# Mutating a minibinder against a Microbulbifer sulfur transferase

The starting design is a 70-residue minibinder that rests two helices and an N-terminal loop against a TIGR01244 family sulfur transferase from an unclassified Microbulbifer.

Target sequence, possibly one domain of the protein: MNIKQLDEQVSVSEHIACESMVPLAQSGVQVVVCNCPEGESETHPSYVDMEQAALAVGIKFVAIPFTRGRMMRNHCEAFRDVLLEGDKVHAFCRTGNRSSQVWAGAKVLMGADKKQLNSQAQAAGFDIGAVLISIEP

Starting binder sequence: QREAVENLVASMSRRSIREFRRLARRFARRKGIDELEGSQIAYEMYKQLRRSGKSVRAAIRALAREVRRQ

This is the structural model for those sequences.
Amino acid sequence: MNIKQLDEQVSVSEHIACESMVPLAQSGVQVVVCNCPEGESETHPSYVDMEQAALAVGIKFVAIPFTRGRMMRNHCEAFRDVLLEGDKVHAFCRTGNRSSQVWAGAKVLMGADKKQLNSQAQAAGFDIGAVLISIEP
Amino acid sequence: QREAVENLVASMSRRSIREFRRLARRFARRKGIDELEGSQIAYEMYKQLRRSGKSVRAAIRALAREVRRQ
């Protein structure tokens, strides 16, 4: 599992296995967000299996799915609502790219500095330019 | 790749960002899609134009031509 830290609260990765909930909980993750639609990959666990694995270790599982290139403002608002709880969050999709974009959108809605967001995403290897240009609080 | 991301965002003036947004909104209206979806598509086109060697202004002008074709 290749985890990239975006900021103090949020990490992102590619697809995770149900077994990955254990080390995520041990690192202090309290919420796991899935940003890819169920069934997008034949081999990825179902939402039910992921939710059960998360529950077993005290992690809340949240699905905010969208297909690549189809992020809408309401996805960013949902992610923002997760972040506003203050919990430590891990988000994932196929490559982590969608998760980094929805994180950036949520942070913009919360008033975060766009230059800092770009620097954080770039350090993690993600291009959030579409989000930074397009979304306003 | 990381350098490209940094340059694309940091090199756009406020005027260029406003023009990009105007074009993205027009594209979204013509396609009947959500504004953010339209912006994502427009940004990918803009990225390709910049990677082909075009300046910010030249890429915006080329994007404007693409939007008109839609």

Helix 2 supplies most of the interface. Its L36, E37 and Q40 cover the target loop from G69 to M72, S39 hydrogen-bonds to target S134, and Y43 and K47 engage target D127. Binder M12, F20 and R21 gather around target I133, with R21 also forming a salt bridge to target E136.

All structures and binding effects here are computed predictions, presumably reasonable but not measured. Each design is made from the current lead, initially the starting design, and compared with it.

## 1. R2→D/V9→G/I17→V

With R2→D/V9→G/I17→V, predicted binding is about the same, and the mutations are not kept. Binder positions 2 and 9 let go of target Q122 and G129, while position 17 still grazes target I133. New packing of binder A4 and L8 against target K114, K115 and L132 may compensate.

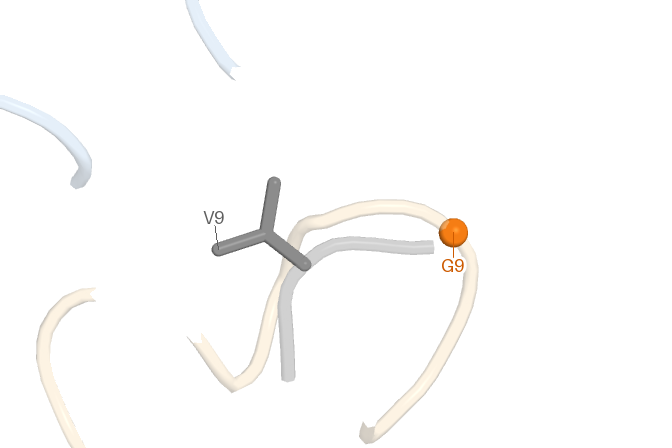
V9→G, with the old side chain gray and the new one orange; target residues, blue in close-ups, are too distant to appear here. Each close-up shows one of several predicted models, with close polar atoms joined by dashes; the text goes by what most predictions agree on, which may be fewer bonds.

## 2. E6→Q/R21→A/Y43→H

Predicted affinity falls with E6→Q/R21→A/Y43→H. Alanine cannot reproduce R21's hydrogen bond to the target I133 backbone or its salt bridge with E136. H43 retains only target A130 from the tyrosine's broad footprint, and both it and binder K47 lose their links to target D127. Position 6 stays marginal, so the losses at 21 and 43 are the likelier causes.

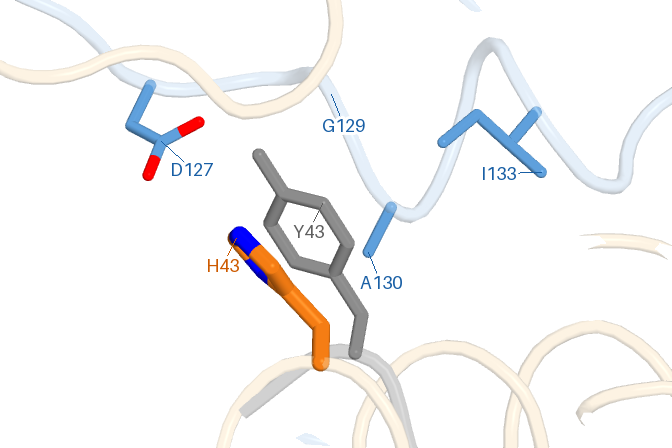
Y43→H beside target D127, G129, A130 and I133.

## 3. V9→I/D34→M/Y43→W

The V9→I/D34→M/Y43→W design is predicted to bind worse. It has no reliable placement on the target, so its contacts are unknown. In the current lead, V9 meets target G129 and D34 meets target M72. Tryptophan is aromatic but lacks tyrosine's hydroxyl, which may cost position 43 its hydrogen bond to target D127.

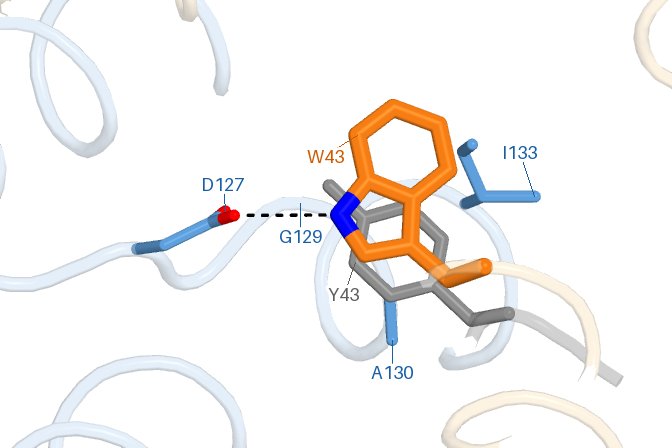
Y43→W with target D127, G129, A130 and I133.

## 4. L36→Y/E37→A/Y43→H

Predicted binding is much weaker with L36→Y/E37→A/Y43→H, and the binder's position becomes uncertain. L36 ordinarily sits among target M71, M72 and I135, where a large, rigid ring may fit poorly. Alanine also removes most of the side chain that lies along target R70, while histidine may again give up target D127.

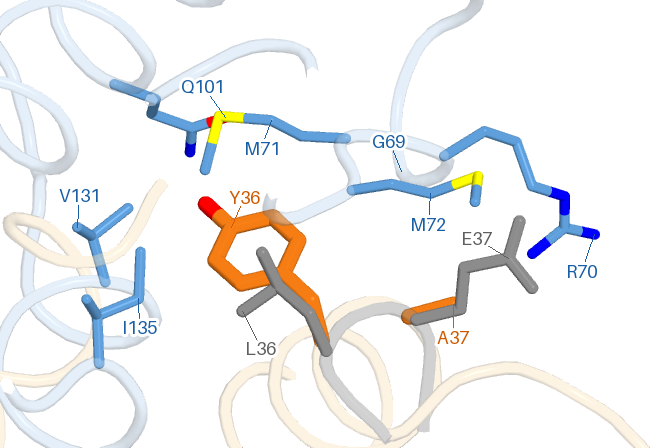
L36→Y/E37→A laid onto the current lead's pose, near target R70, M71, M72 and I135.

## 5. D34→G/E37→L/S39→A

The modelled interface deteriorates sharply with D34→G/E37→L/S39→A. No dependable arrangement emerges, leaving only the old contacts as a guide. Glycine has no side chain to lay on target M72, leucine offers no polar partner for target R70, and alanine lacks a hydroxyl for target S134.

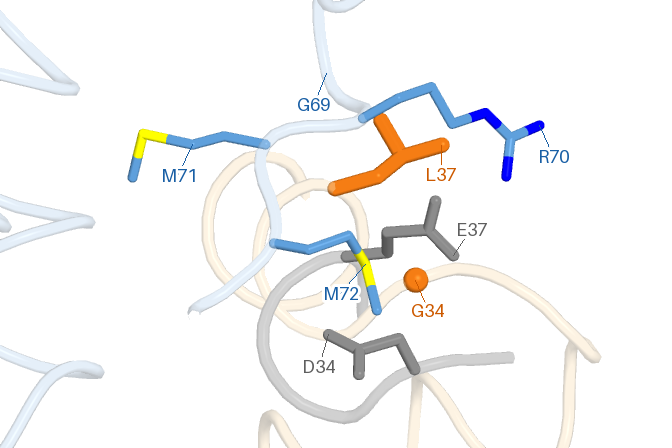
D34→G/E37→L beside target G69 to M72.

## 6. V5→N/V9→H/F20→V

V5→N/V9→H/F20→V lowers predicted affinity. Binder N5 only brushes target G125, where valine rested on D127, and V20 scarcely reaches target I133. Binder H9 spreads across target G129, L132 and I133, and binder E37 gains a salt bridge with target R70, but these gains apparently do not offset the lost packing.

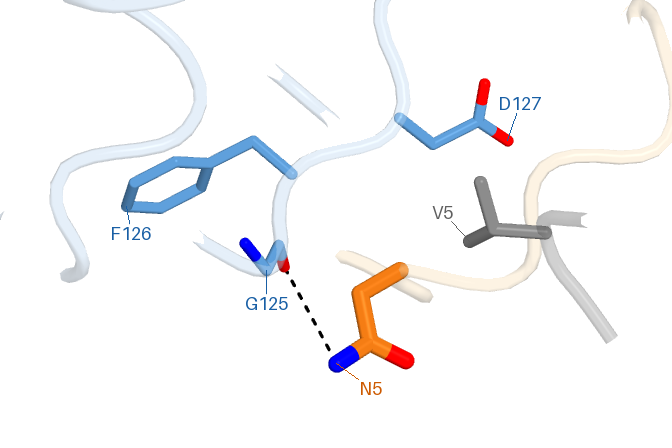
V5→N near target G125, F126 and D127, with the old binder laid onto the new pose.

## 7. R2→E/V5→L/S39→N

For R2→E/V5→L/S39→N, predicted binding is weaker. Binder position 2 leaves target Q122, although L5 makes a backbone hydrogen bond there. N39 touches target S134 without serine's hydrogen bond, suggesting that a longer polar side chain has the less suitable geometry.

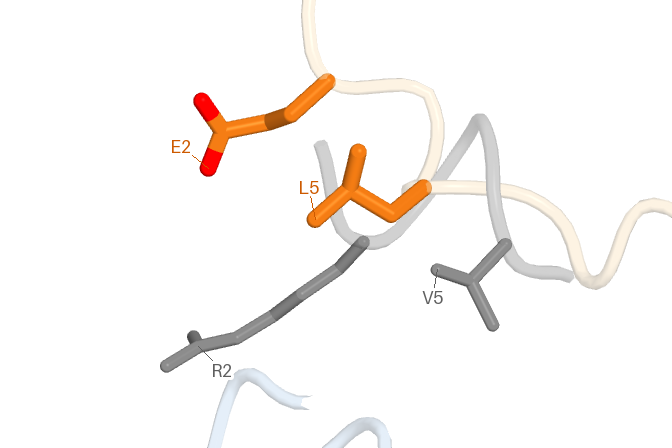
R2→E/V5→L, with the old binder laid onto the new pose and no target residue near enough to draw.

## 8. R2→T/L36→F/K47→H

Predicted affinity falls steeply with R2→T/L36→F/K47→H, and the complex is too uncertain to assign contacts. Histidine, shorter than lysine and mostly neutral, is unlikely to preserve the salt bridge with target D127. Phenylalanine may crowd the leucine site beside target M71 and I135.

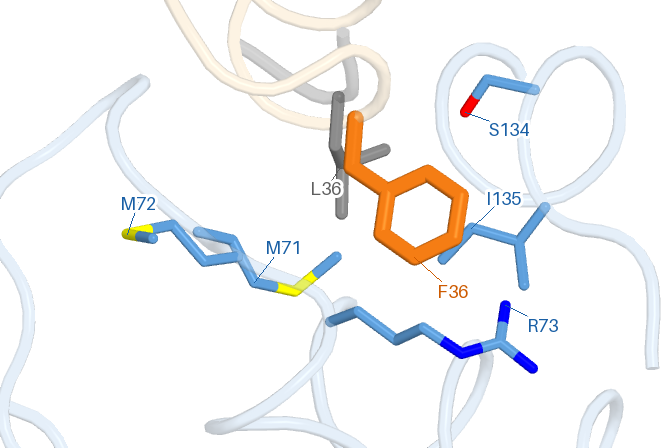
L36→F with target M71, M72, R73, S134 and I135.

## 9. R2→E/I17→A/D34→E

The binder carrying R2→E/I17→A/D34→E is predicted to bind worse, with no well-defined binding mode. The original residues touch target Q122, I133 (lightly) and M72, respectively. These modest contacts do not reveal which mutation is responsible.

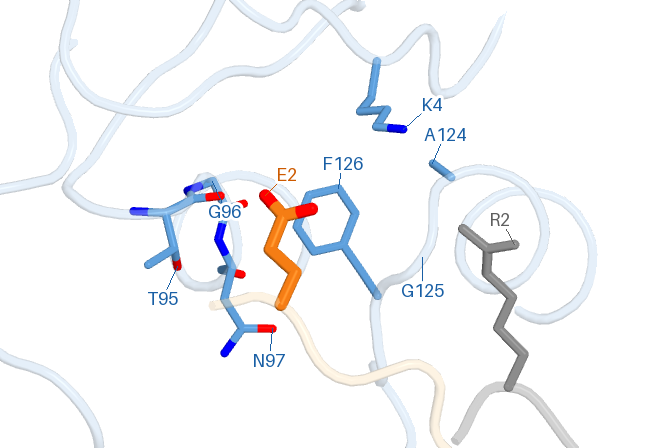
R2→E laid onto the current lead's pose, with target residues including A124, G125 and F126.

## 10. R2→Q/V5→K/E6→H

R2→Q/V5→K/E6→H leaves predicted affinity essentially unchanged, and the starting design remains the current lead. Binder positions 2 and 5 release target Q122 and D127, position 6 still skims Q122, and E37 gains a salt bridge with target R70. These N-terminal contacts appear replaceable.

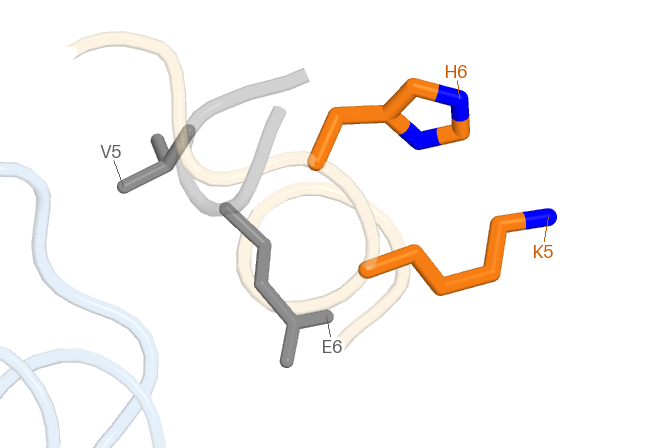
V5→K/E6→H, with the old binder laid onto the new pose and no target residue within drawing range.

## 11. V5→P/M12→S/L36→F

With V5→P/M12→S/L36→F, the modelled interface deteriorates and the binder cannot be placed with confidence. Serine is a small, polar substitute for the methionine against target I133, and proline restricts the loop near target D127. L36→F again accompanies a decline, though other mutations cloud its role both times.

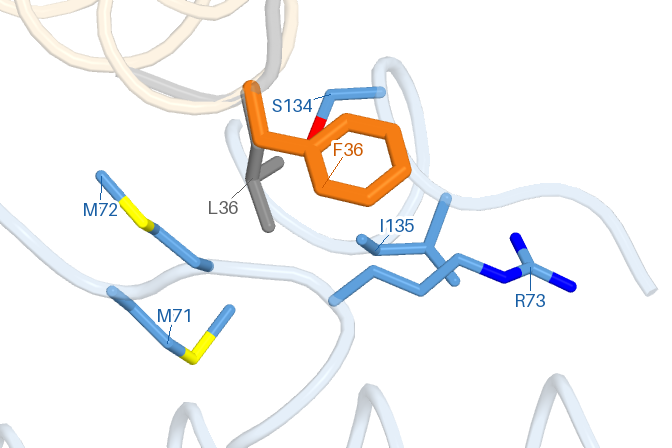
L36→F among target M71 to R73, S134 and I135.

## 12. M12→H/R21→S/E37→D

The M12→H/R21→S/E37→D design is predicted to bind far worse, and its geometry is unresolved. M12 and R21 both flank target I133 in the current lead, so replacing them may uncover that hydrophobic side chain as well as remove the salt bridge to target E136. Aspartate keeps position 37's charge but has less reach toward target R70 and M72.

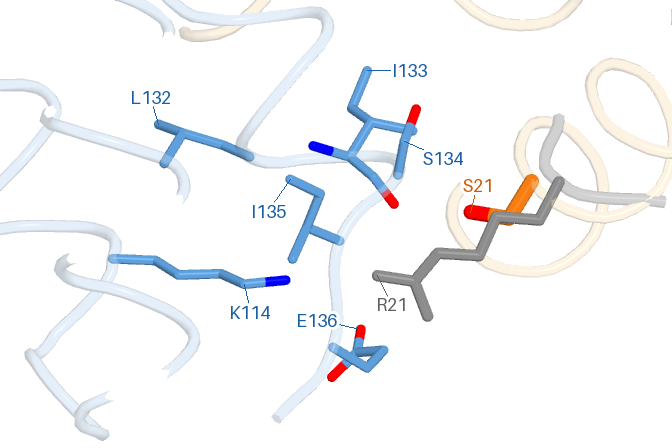
R21→S laid onto the current lead's pose, near target K114 and L132 to E136.

## 13. L36→S/E37→D/K47→Y

L36→S/E37→D/K47→Y makes predicted binding much weaker, without yielding a trustworthy complex. Serine probably cannot fill the hydrophobic site formed by target M71, M72 and I135, and tyrosine has no positive charge for target D127. Together with the shortened residue 37, this could loosen both ends of helix 2's contact surface.

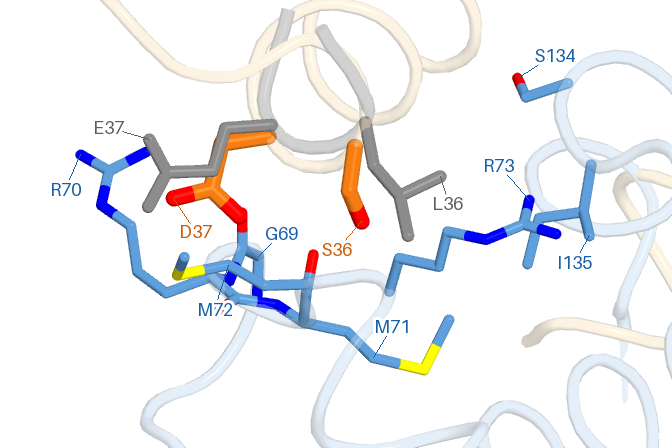
L36→S/E37→D laid onto the current lead's pose, beside target G69 to R73, S134 and I135.

## 14. V5→H/M12→L/D34→W

Predicted affinity drops with V5→H/M12→L/D34→W. The replaced residues lie against target D127, I133 and M72, respectively, but the new contacts cannot be read reliably. Tryptophan may be too bulky beside M72, although the contacts establish no cause.

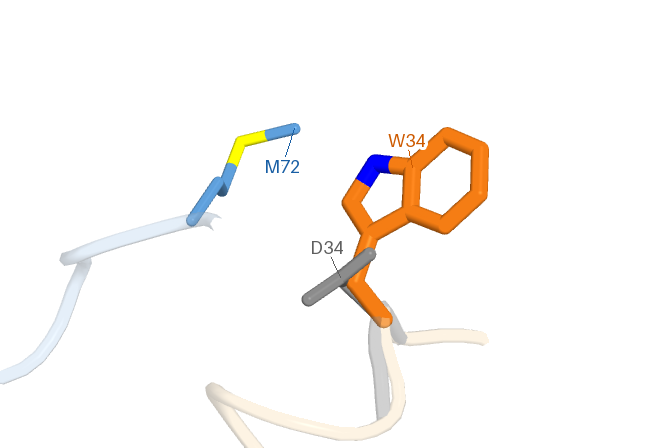
D34→W laid onto the current lead's pose, next to target M72.

## 15. L8→M/S11→G/I41→R

With L8→M/S11→G/I41→R, the modelled interface improves, and this design becomes the current lead. Whereas L8 has no consistent partner, M8 lies against target K114, K115 and N118 and makes a backbone hydrogen bond to N118. Position 11 stays off the target, and position 41 remains peripheral, grazing target G69 instead of R70.

The binder also shifts: its E37 pairs with target R70, S39 bonds to the target A130 backbone, and R21 loses packing on target E136. Flexible methionine may suit the long lysine side chains, and glycine may help the loop settle, but neither effect is isolated.

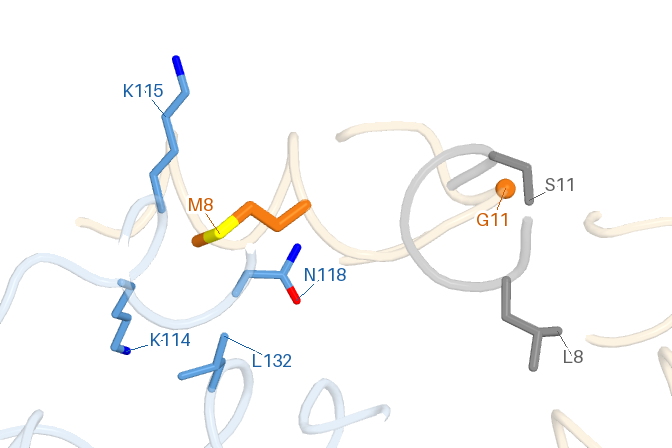
L8→M/S11→G with target K114, K115, N118 and L132, the old binder laid onto the new pose.

## 16. V9→E/S39→L/Q40→L

Predicted binding is far weaker for V9→E/S39→L/Q40→L, which finds no convincing placement. In the current lead, S39 and Q40 hydrogen-bond to the backbone of target A130 and M71. Leucine side chains cannot do this and may leave those polar groups buried without partners. E9 also puts a charge where valine meets target I133.

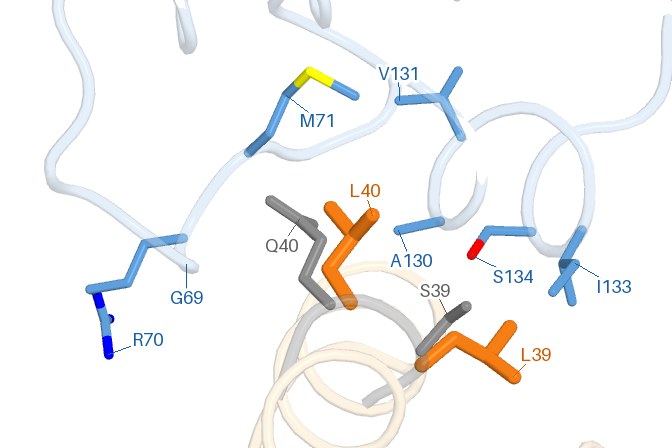
S39→L/Q40→L with target residues including G69, M71, A130 and S134.

## 17. V5→L/M8→E/E37→Q

Predicted affinity rises with V5→L/M8→E/E37→Q, and all three mutations are carried forward. Q37 trades the salt bridge with target R70 for a hydrogen bond to its backbone, and packs against both R70 and M72. Meanwhile, binder position 5 loses target K114, and E8 keeps only a glancing contact with target N118. Q37 is thus the likeliest contributor, though E8 might also benefit from the nearby target lysines.

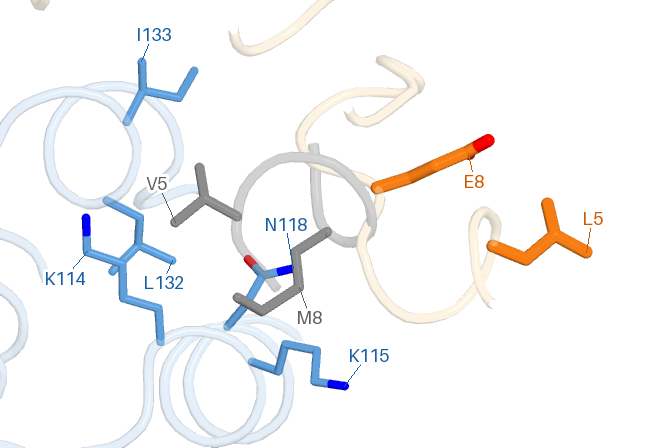
V5→L/M8→E with target K114, K115, N118, L132 and I133.

## 18. D34→E

The single mutant D34→E is predicted to bind better and becomes the current lead. Aspartate only brushes target M71 and M72, whereas glutamate rests on M72 and hydrogen-bonds to the target R73 backbone. With charge unchanged, the extra reach is the probable explanation. Binder L36 adds contacts with target V131 and S134, and binder N7 meets target K115. The same mutation appears in design 9, where its companions or the earlier pose may have masked any benefit.

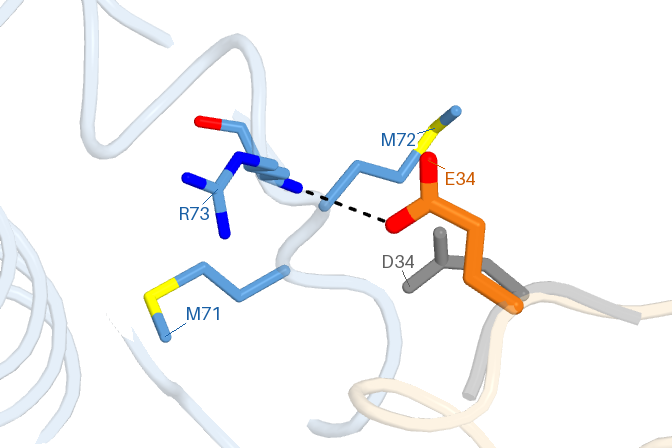
D34→E beside target M71, M72 and R73.

## 19. R21→K/E35→P/Q37→E

R21→K/E35→P/Q37→E weakens predicted binding and is not kept. K21 stays on target I133 but lacks the salt bridge to E136. E37 regains its salt bridge with target R70, yet binder positions 37 and 34 lose their hydrogen bonds to the target backbone. Proline gives up a faint contact with target S134 and may reshape the start of helix 2.

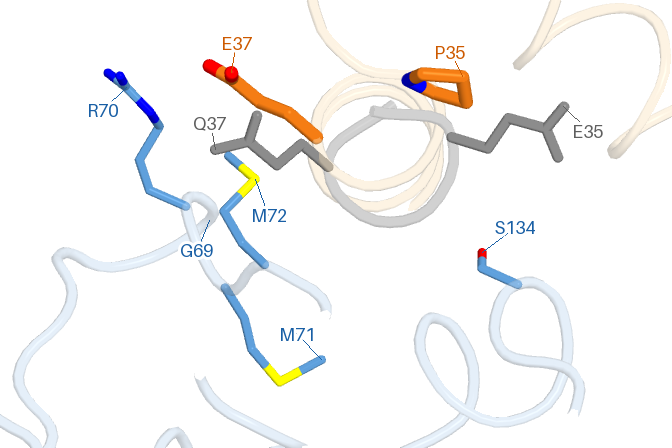
E35→P/Q37→E with target G69 to M72 and S134.

## The final design

Design 18 is the best overall, carrying V5→L/L8→E/S11→G/D34→E/E37→Q/I41→R relative to the start. It is predicted to bind far better than the starting design, with moderate confidence in the modelled interface.

Final binder sequence: QREALENEVAGMSRRSIREFRRLARRFARRKGIEELQGSQRAYEMYKQLRRSGKSVRAAIRALAREVRRQ

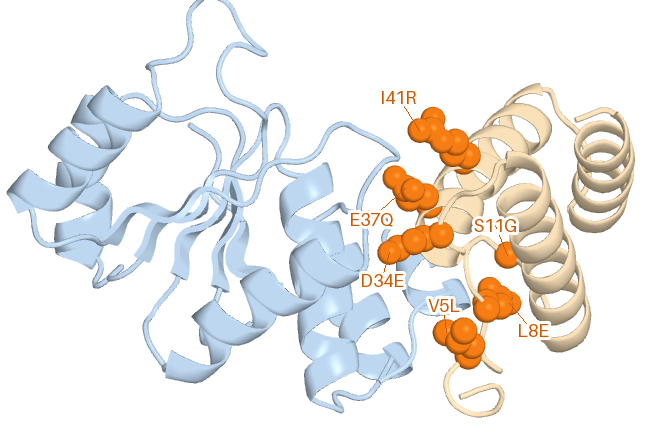
The final complex, with the target pale blue, the binder pale orange and side chains that differ from the start as orange spheres.

## What the target wants from a binder

The predictions favor polar side chains that reach the target's exposed backbone: binder E34 to R73, Q37 to R70, Q40 to M71 and the small S39 to A130. Among them, position 36 appears to need a medium-sized aliphatic residue such as leucine against target M71, M72, V131 and I135. Farther along helix 2, a hydrogen-bonding aromatic at 43 and a positive charge at 47 serve target D127, while binder E44 pairs with target R68.

Target I133 is the other hydrophobic focus, covered in the final model by binder L5, V9, I17, F20, R21 and Y43, with the arginine also reaching target E136. Binder positions 2, 5 and 6 seem comparatively tolerant.

The predictions disfavor designs with aromatic or small polar residues at 36, leucines at 39 and 40, smaller residues at 20 or 21, or replacements for Y43 and K47. These cautions come from combined mutations, since only D34→E is tested alone. Overall, the predictions favor preserving the hydrophobic contacts and adjusting the surrounding polar side chains to meet the target backbone.